User: Which surface of the Trm112 family protein from Sutterella does this nanobody cover?

Target: MTQRIPDFLVCPVCKGKLIAGKSEAAASPEELLCPACALAFPIQDGIPMMLAQDARKLSDEEAAKVKLEAERLSGKAPRPGQF

Starting nanobody: EVQLQESGGGLVQAGGSLRLSCAASGRTSSVYAFGWFRQAPGKEREFVAEILWLIGYTYYADSVKGRFTISRDNAKNTVYLQMNSLKPEDTAVYYCAALTILNPNRSYWGQGTQVTVSS

Folding the sequences together gives this model.
């Protein structure tokens, strides 16, 4: 369930796929991340705020992580469970 | 460079619970994935659970699904493995491992903690 995002929800900047992100305490995703643009769009009261002006820029470290995490989740090598 | 130290292992009766901790130190901000592995005597090391640090995605081996939960505490740079409904076949040395953005072709490993489940 954590990786299901409706097909119509894409990055408003690049139209690329988004990844749901959540903190360890959250019951549901708190942000939608665009790895290509290095942007995070907030989810407020269950509503994704999908305007470029609503996005925060990911730090360089966050951008590098989300790219590698997205590649791993998509099944590119190394796959989940391979360390 | 990342250093990992497991703790929380011990002896527990079948059906019991145990919580393992993995404390990370060093360049911990570079870690993007943590995992738990285990190795029983005479067997190859096997995957148990994984968490992707930023997005929070988790993945489990079939043999532990529904019984084990991986979680994280960002403030403490610590990853946990909550093990419930333990069985004698869960007896193993449990290792924590990490992947980093700085050395994506290298994994970092702890020294392991022994878990023994008696019948």
């Amino acid at each position: 369930m954590t990786q299901r995002i409706p097909d119509f929800l894409v990055c408003p900047v690049c139209k690329g796929k988004l990844i749901a992100g959540k903190s360890e305490a959250a019951a549901s995703p708190e942000e939608l991340l665009c790895p290509a643009c290095a942007l995070a769009f907030p989810i407020q009261d269950g509503i994704p705020m999908m305007l470029a002006q609503d996005a925060r820029k990911l730090s360089d470290e966050e951008a590098a992580k989300v790219k590698l995490e997205a590649e791993r989740l998509s099944g590119k090598a190394p796959r989940p469970g391979q360390f | 460079e990342v250093q990992l130290q497991e703790s929380g292992g011990g002896l527990v009766q079948a059906g019991g619970s145990l919580r393992l901790s993995c404390a990370a130190s060093g360049r911990t901000s570079s870690v993007y994935a943590f995992g738990w592995f285990r190795q029983a005597p005479g067997k190859e090391r096997e995957f148990v659970a994984e968490i992707l640090w930023l997005i929070g995605y988790t993945y489990y081996a079939d043999s532990v699904k529904g019984r084990f939960t991986i979680s994280r505490d960002n403030a403490k740079n610590t990853v946990y493995l909550q093990m419930n409904s333990l069985k004698p076949e869960d007896t193993a040395v449990y290792y924590c491992a990490a992947l980093t953005i700085l050395n994506p072709n290298r994994s970092y490993w702890g020294q392991g903690t022994q878990v023994t489940v008696s019948s």

Reply: It covers the target's helical stretch from Glu61 to Leu73, a patch around Ile19, and the tail ending in Phe83. All structures and binding outcomes here are computed, not measured. Numbering is sequential along each chain, without an antibody scheme. Each mutant is compared with the template, the best design so far.

User: What does swapping binder Tyr57 to Val do?

Reply: Tyr57, in CDR2, rests against target Gln3 and Leu73. The mutant scores about level with the template and is not kept. Valine touches only Leu73, suggesting that the ring is dispensable.

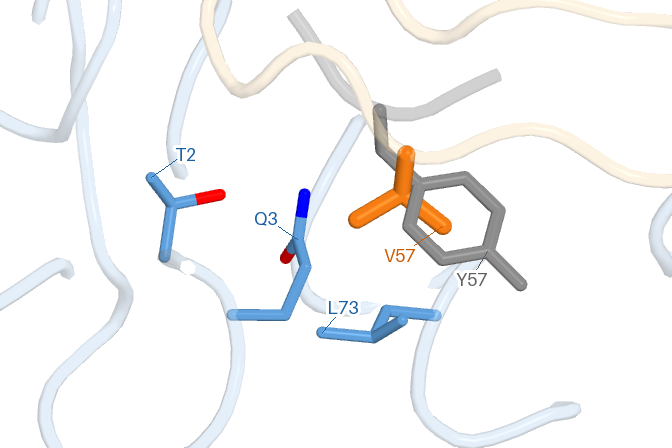
Tyr57 to Val, with the old side chain gray, the new one orange, and target Thr2, Gln3 and Leu73 blue. Only one of the repeated predictions is pictured each time, with dashes for its possible hydrogen bonds; the description keeps to bonds found in a majority of the models.

User: And binder Phe34 to Val?

Reply: This CDR1 residue only grazes target Phe83. Predicted affinity is essentially unchanged, so the template stays. Valine is just as peripheral, which may be why size matters little here.

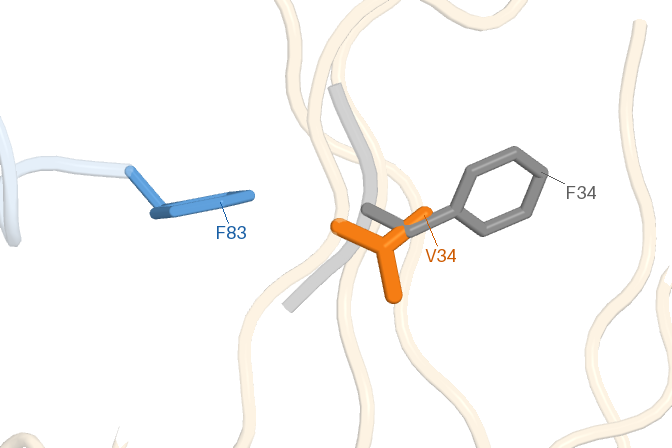
Phe34 to Val beside target Phe83.

User: What about Gly35 to Glu with Glu50 to Phe?

Reply: Gly35 in CDR1 hardly reaches target Phe83. Glu50 in CDR2 lies against target Arg72 and Phe83, forming a salt bridge to that arginine and a hydrogen bond to the Gly81 backbone. The mutant scores far below the template. No reliable binding arrangement emerges, so the cost could lie in lost polar bonds, crowding, or both.

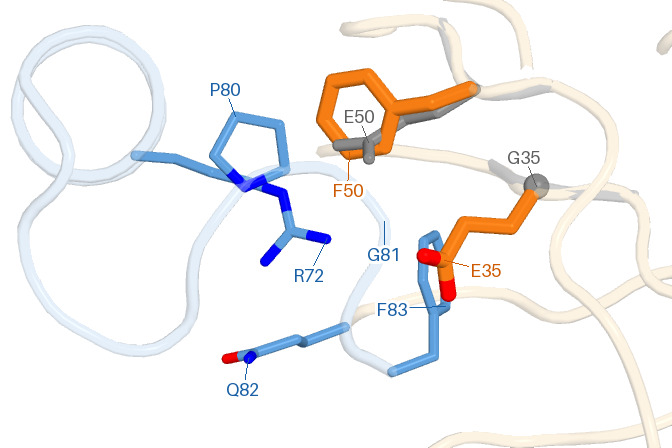
Gly35 to Glu and Glu50 to Phe, overlaid on the template's pose, near target Arg72, Gly81 and Phe83.

User: How about Trp53 to Ile with Ile55 to Thr?

Reply: Both are in CDR2. Trp53 skims target Lys65 and Glu69; Ile55 contacts Ile19, Glu69 and Leu73, and its backbone hydrogen-bonds to Glu69. Predicted affinity rises, and this becomes the template. Thr55 keeps those contacts and adds a hydroxyl bond to Glu69, which also bonds to the Ile53 backbone. Binder Leu54 gains a backbone-to-backbone bond with target Lys22. The richer network probably helps, though this mutant cannot separate the swaps.

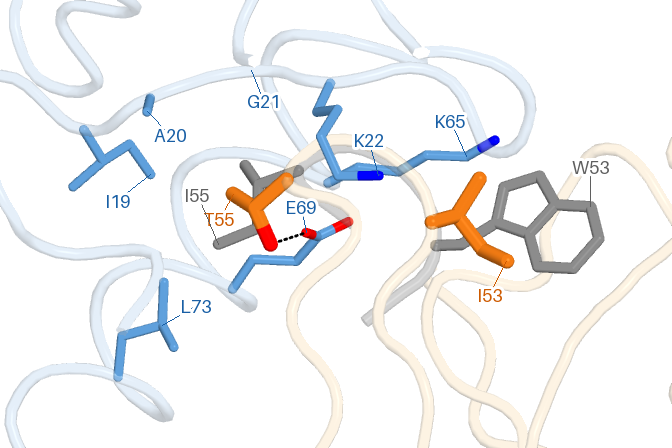
Trp53 to Ile and Ile55 to Thr near target Ile19, Lys22, Lys65 and Glu69.

User: Glu50 to Ile with Tyr59 to Lys?

Reply: Glu50 holds target Arg72 and Gly81, while Tyr59 in CDR2 leans on Pro80. Predicted affinity falls steeply. The modelled complex is too uncertain to interpret, but removing an acid and adding a lysine may be unfavorable near the target's arginine.

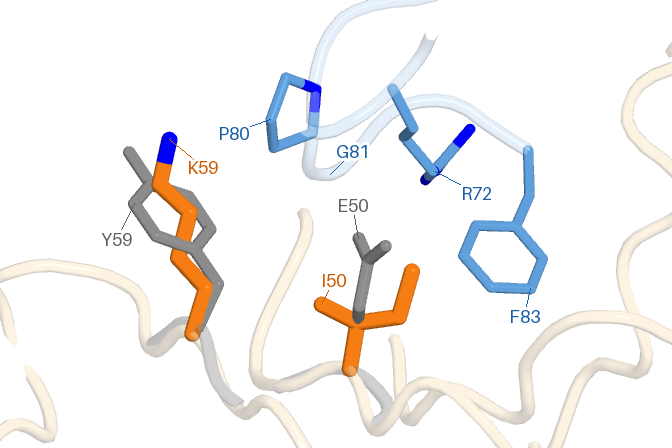
Glu50 to Ile and Tyr59 to Lys, overlaid on the template's pose, near target Arg72 and Pro80.

User: What happens with Val31 to Ile and Glu50 to Leu?

Reply: The backbone of Val31, in CDR1, bonds to target Lys65, and Glu50 pairs with target Arg72. This mutant scores far below the template, with no dependable placement. Leucine approximates glutamate's size but cannot make its polar bonds, a plausible cause.

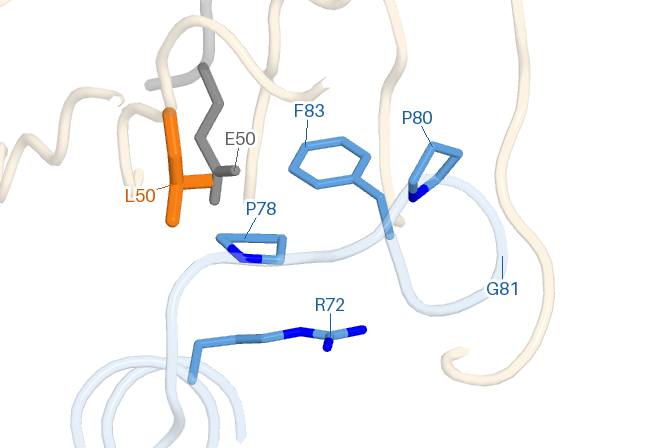
Glu50 to Leu near target Arg72, Gly81 and Phe83.

User: And Glu50 to Gly with Leu54 to Phe?

Reply: Glu50 links target Arg72 and the tail; Leu54 in CDR2 sits against target Glu62, Lys65 and Val66. There is a large fall in predicted affinity. Glycine makes no lasting contact, while Phe54 reaches target Leu33 and Leu58 but loses the Lys22 backbone bond. Either loss could contribute.

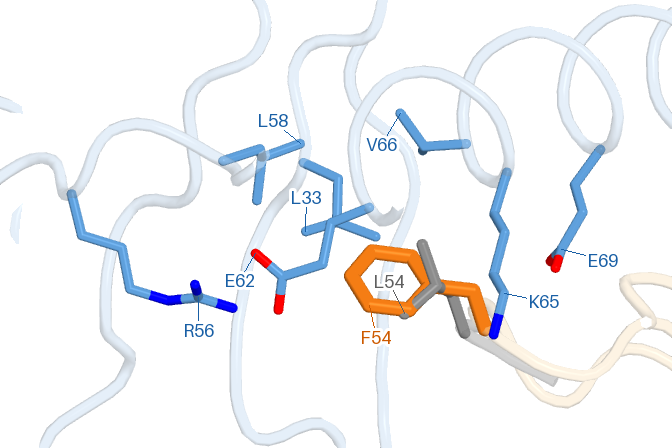
Leu54 to Phe among target Leu33, Leu58, Glu62 and Val66.

User: What does Leu52 to Phe do?

Reply: Leu52 in CDR2 touches target Glu69 and Leu73. The mutant scores below the template. The ring adds contact with target Arg72, but binder Glu50 stops nestling against that arginine, so the bulk may disturb a useful pairing.

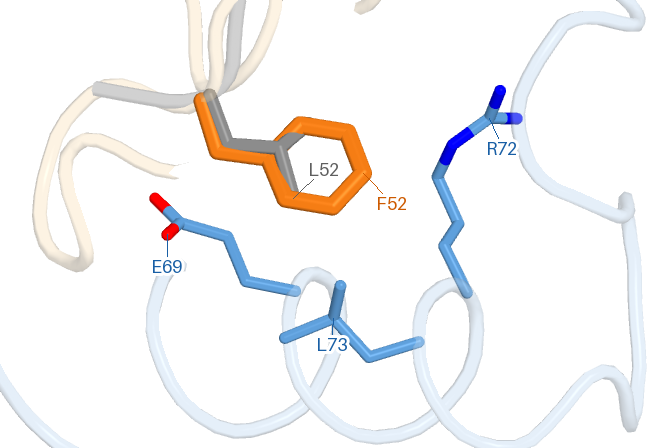
Leu52 to Phe against target Glu69, Arg72 and Leu73.

User: How does Glu50 to Trp fare?

Reply: Glu50 supplies the bonds to target Arg72 and Gly81. Predicted affinity falls sharply. Tryptophan covers target Arg72, Pro78 and Phe83 but makes neither bond, and binder Phe47 and Tyr59 lose their tail contacts. This single swap suggests that nonpolar surface cannot replace the carboxylate, consistent with the other Glu50 mutants.

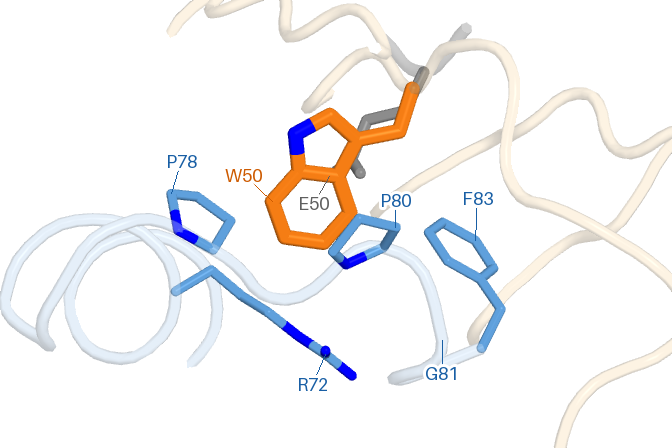
Glu50 to Trp near target Arg72, Pro78 and Phe83.

User: Leu54 to Val with Tyr57 to Val?

Reply: Leu54 meets target Glu62, Lys65 and Val66, and Tyr57 meets Leu73. The pair scores above the template and replaces it. Val54 trades Glu62 contact for Glu69 and keeps its backbone bonds; Val57 still touches Leu73. Since Val57 alone is neutral in the starting design, a snugger fit at 54 may be responsible, though that swap is untested alone.

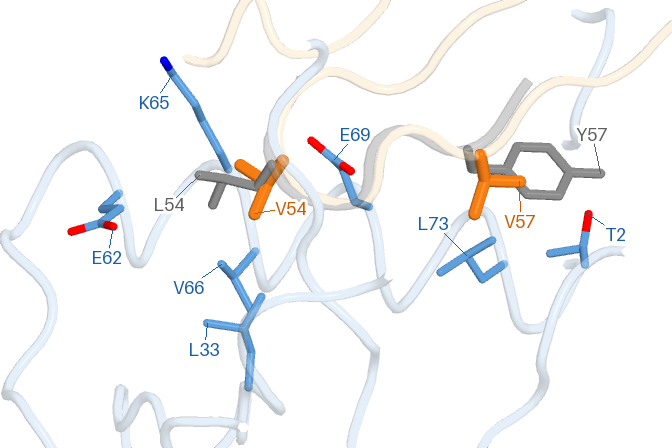
Leu54 to Val and Tyr57 to Val along target Lys65, Val66, Glu69 and Leu73.

User: What about Leu52 to Val with Ser107 to Ala?

Reply: Leu52 contacts target Glu69 and Leu73, and Ser107 in CDR3 borders Phe83. The result scores far below the template. Ala107 retains its contact, but Val52 misses Leu73, and binder residues 53 and 54 lose their backbone bonds to Glu69. The shorter side chain may let CDR2 shift.

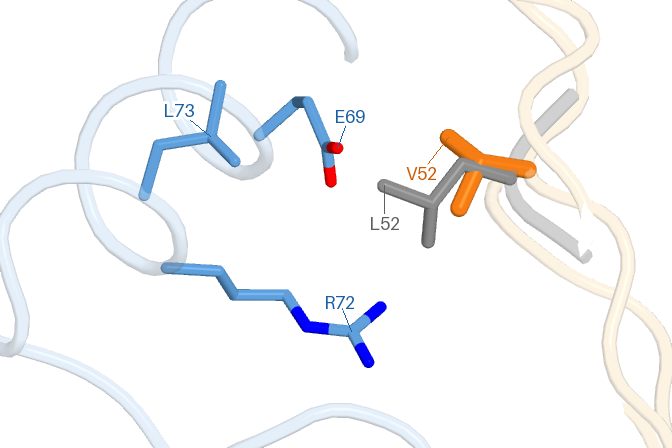
Leu52 to Val near target Glu69, Arg72 and Leu73.

User: And Ala33 to Ser with Thr55 to Ala?

Reply: Ala33 in CDR1 brushes target Phe83. Thr55 touches target Ile19 and Ala20 and hydrogen-bonds to Glu69. Predicted affinity falls a long way. Ser33 has no stable contact, Ala55 keeps only its backbone bond, and several tail contacts disappear. Both the missing threonine and the added polarity near Phe83 could be costly.

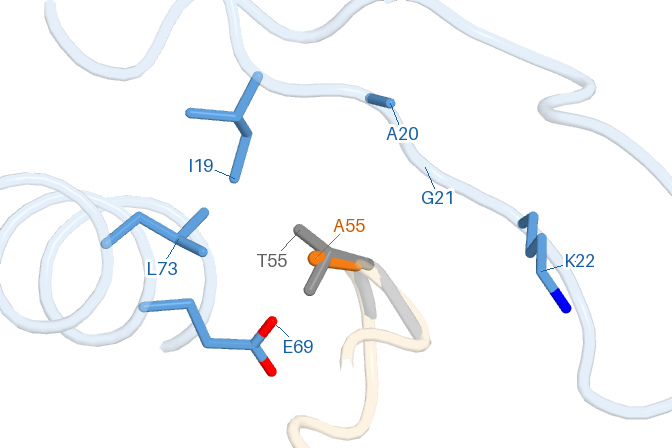
Thr55 to Ala near target Ile19, Ala20 and Glu69.

User: Tyr32 to Pro with Tyr59 to Ser?

Reply: Tyr32 in CDR1 spans target Lys65, Leu68 and Glu69, while Tyr59 rests on Pro80. The mutant scores far below the template. Pro32 keeps the same neighbors and Ser59 bonds to target Arg79, but binder Phe37 loses Phe83 and Glu50 loses its Gly81 bond. The tail apparently settles less favorably.

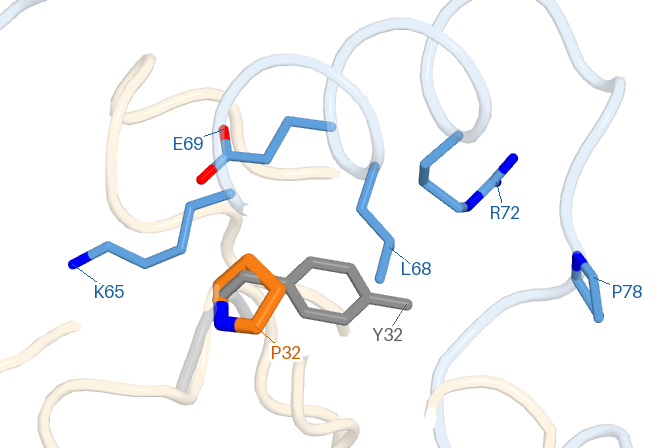
Tyr32 to Pro against target Lys65, Leu68 and Glu69.

User: What does Ala33 to Val do?

Reply: Alanine scarcely reaches target Phe83. With valine, predicted affinity rises, giving a new template. Val33 contacts target Arg72 and Phe83, so its extra methyl groups probably fill a gap between helix and tail.

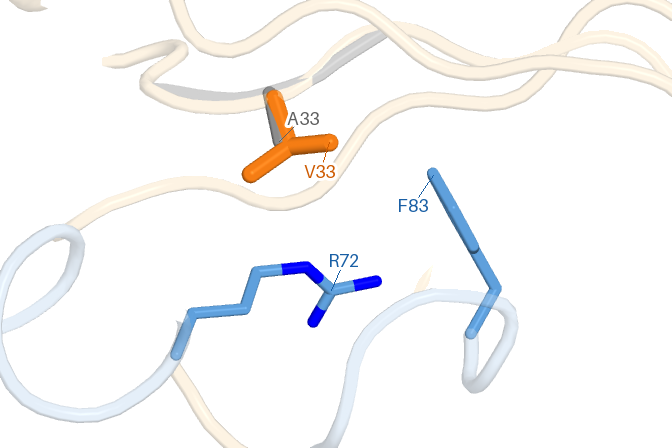
Ala33 to Val beside target Arg72 and Phe83.

User: How about Ile53 to Trp?

Reply: Ile53 bonds to target Glu69 through its backbone. Restoring tryptophan makes predicted affinity fall sharply. That bond survives, although the binder's own framework Arg72 loses its salt bridge to target Glu24. Local contacts do not explain so large an effect, but it suggests that Ile53 contributes to the earlier gain.

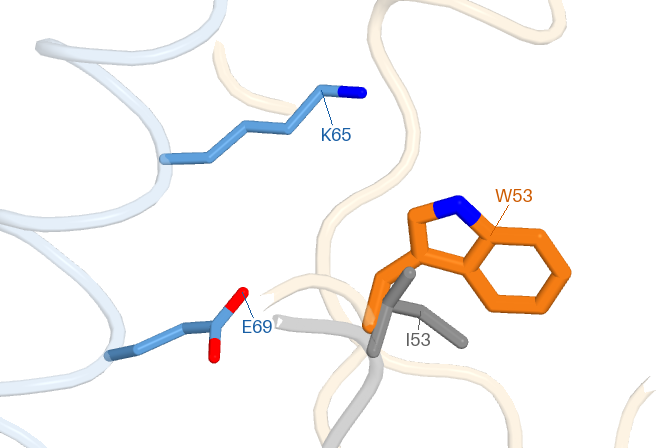
Ile53 to Trp near target Lys65 and Glu69.

User: And Tyr32 to Ser?

Reply: The ring lies across target Lys65, Leu68 and Glu69. This mutant scores below the template. Serine reaches only Leu68, which binder Ile101 no longer touches, so thinner coverage of the helix is the likely cost.

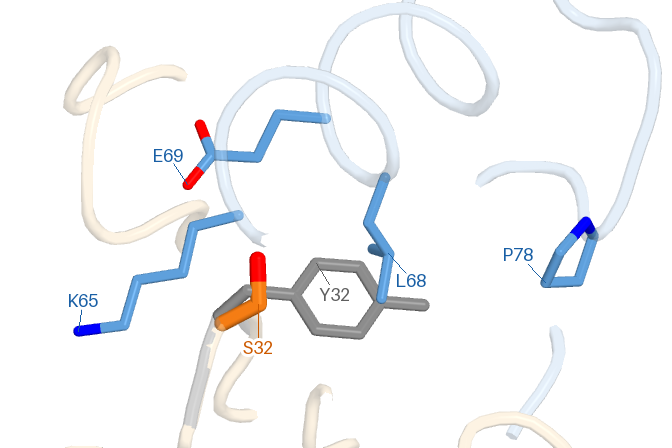
Tyr32 to Ser near target Lys65, Leu68 and Glu69.

User: Ile53 to Trp with Ile101 to Thr?

Reply: Ile53 has its backbone bond to target Glu69; Ile101 in CDR3 contacts Glu61, Ala64, Lys65 and Leu68. The pair scores far below the template. Thr101 loses Glu61, and the salt bridge to target Glu24 goes again. Trp53 alone causes a large fall, so threonine's share is unclear.

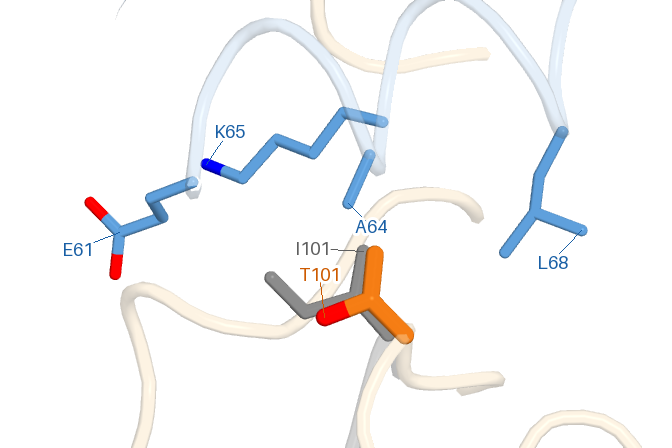
Ile101 to Thr near target Glu61, Ala64, Lys65 and Leu68.

User: Which design comes out best overall?

Reply: The template carrying Ala33 to Val, Trp53 to Ile, Leu54 to Val, Ile55 to Thr and Tyr57 to Val. It scores far above the start, with a confidently predicted interface.

Final nanobody: EVQLQESGGGLVQAGGSLRLSCAASGRTSSVYVFGWFRQAPGKEREFVAEILIVTGVTYYADSVKGRFTISRDNAKNTVYLQMNSLKPEDTAVYYCAALTILNPNRSYWGQGTQVTVSS

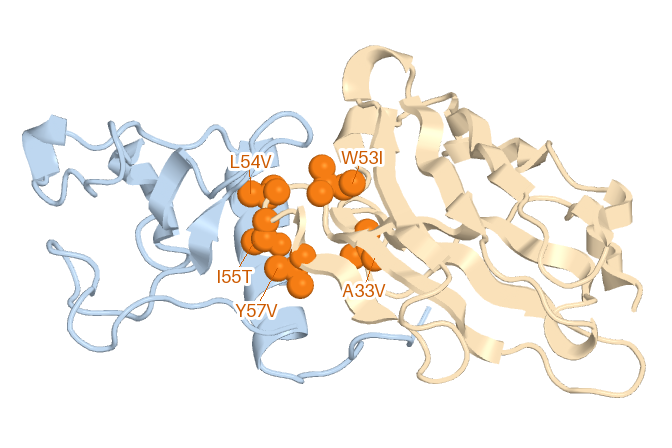
The final complex, with the target pale blue, the binder pale orange and the changed side chains as orange spheres.

User: What does this target want from a binder?

Reply: The predictions favor glutamate at binder position 50, bonding to target Arg72 and Gly81. Nearby, target Phe83 sits in a largely nonpolar pocket that includes binder Val33, Phe37, Ala97, Leu99 and Trp109.

Around target Glu69, they favor backbone hydrogen bonds from binder positions 53 to 55, with compact, branched Ile53 and Val54 and a hydroxyl from Thr55. Mid-sized Leu52, aromatic Tyr32 and nonpolar Ile101 cover the helix, while positions 34 and 57 tolerate valine.

They argue against replacing Glu50, or placing tryptophan at 53, phenylalanine at 52 or serine at 32. Shrinking Leu52 or Thr55 and replacing Tyr59 also look unfavorable, though that evidence comes only from paired swaps.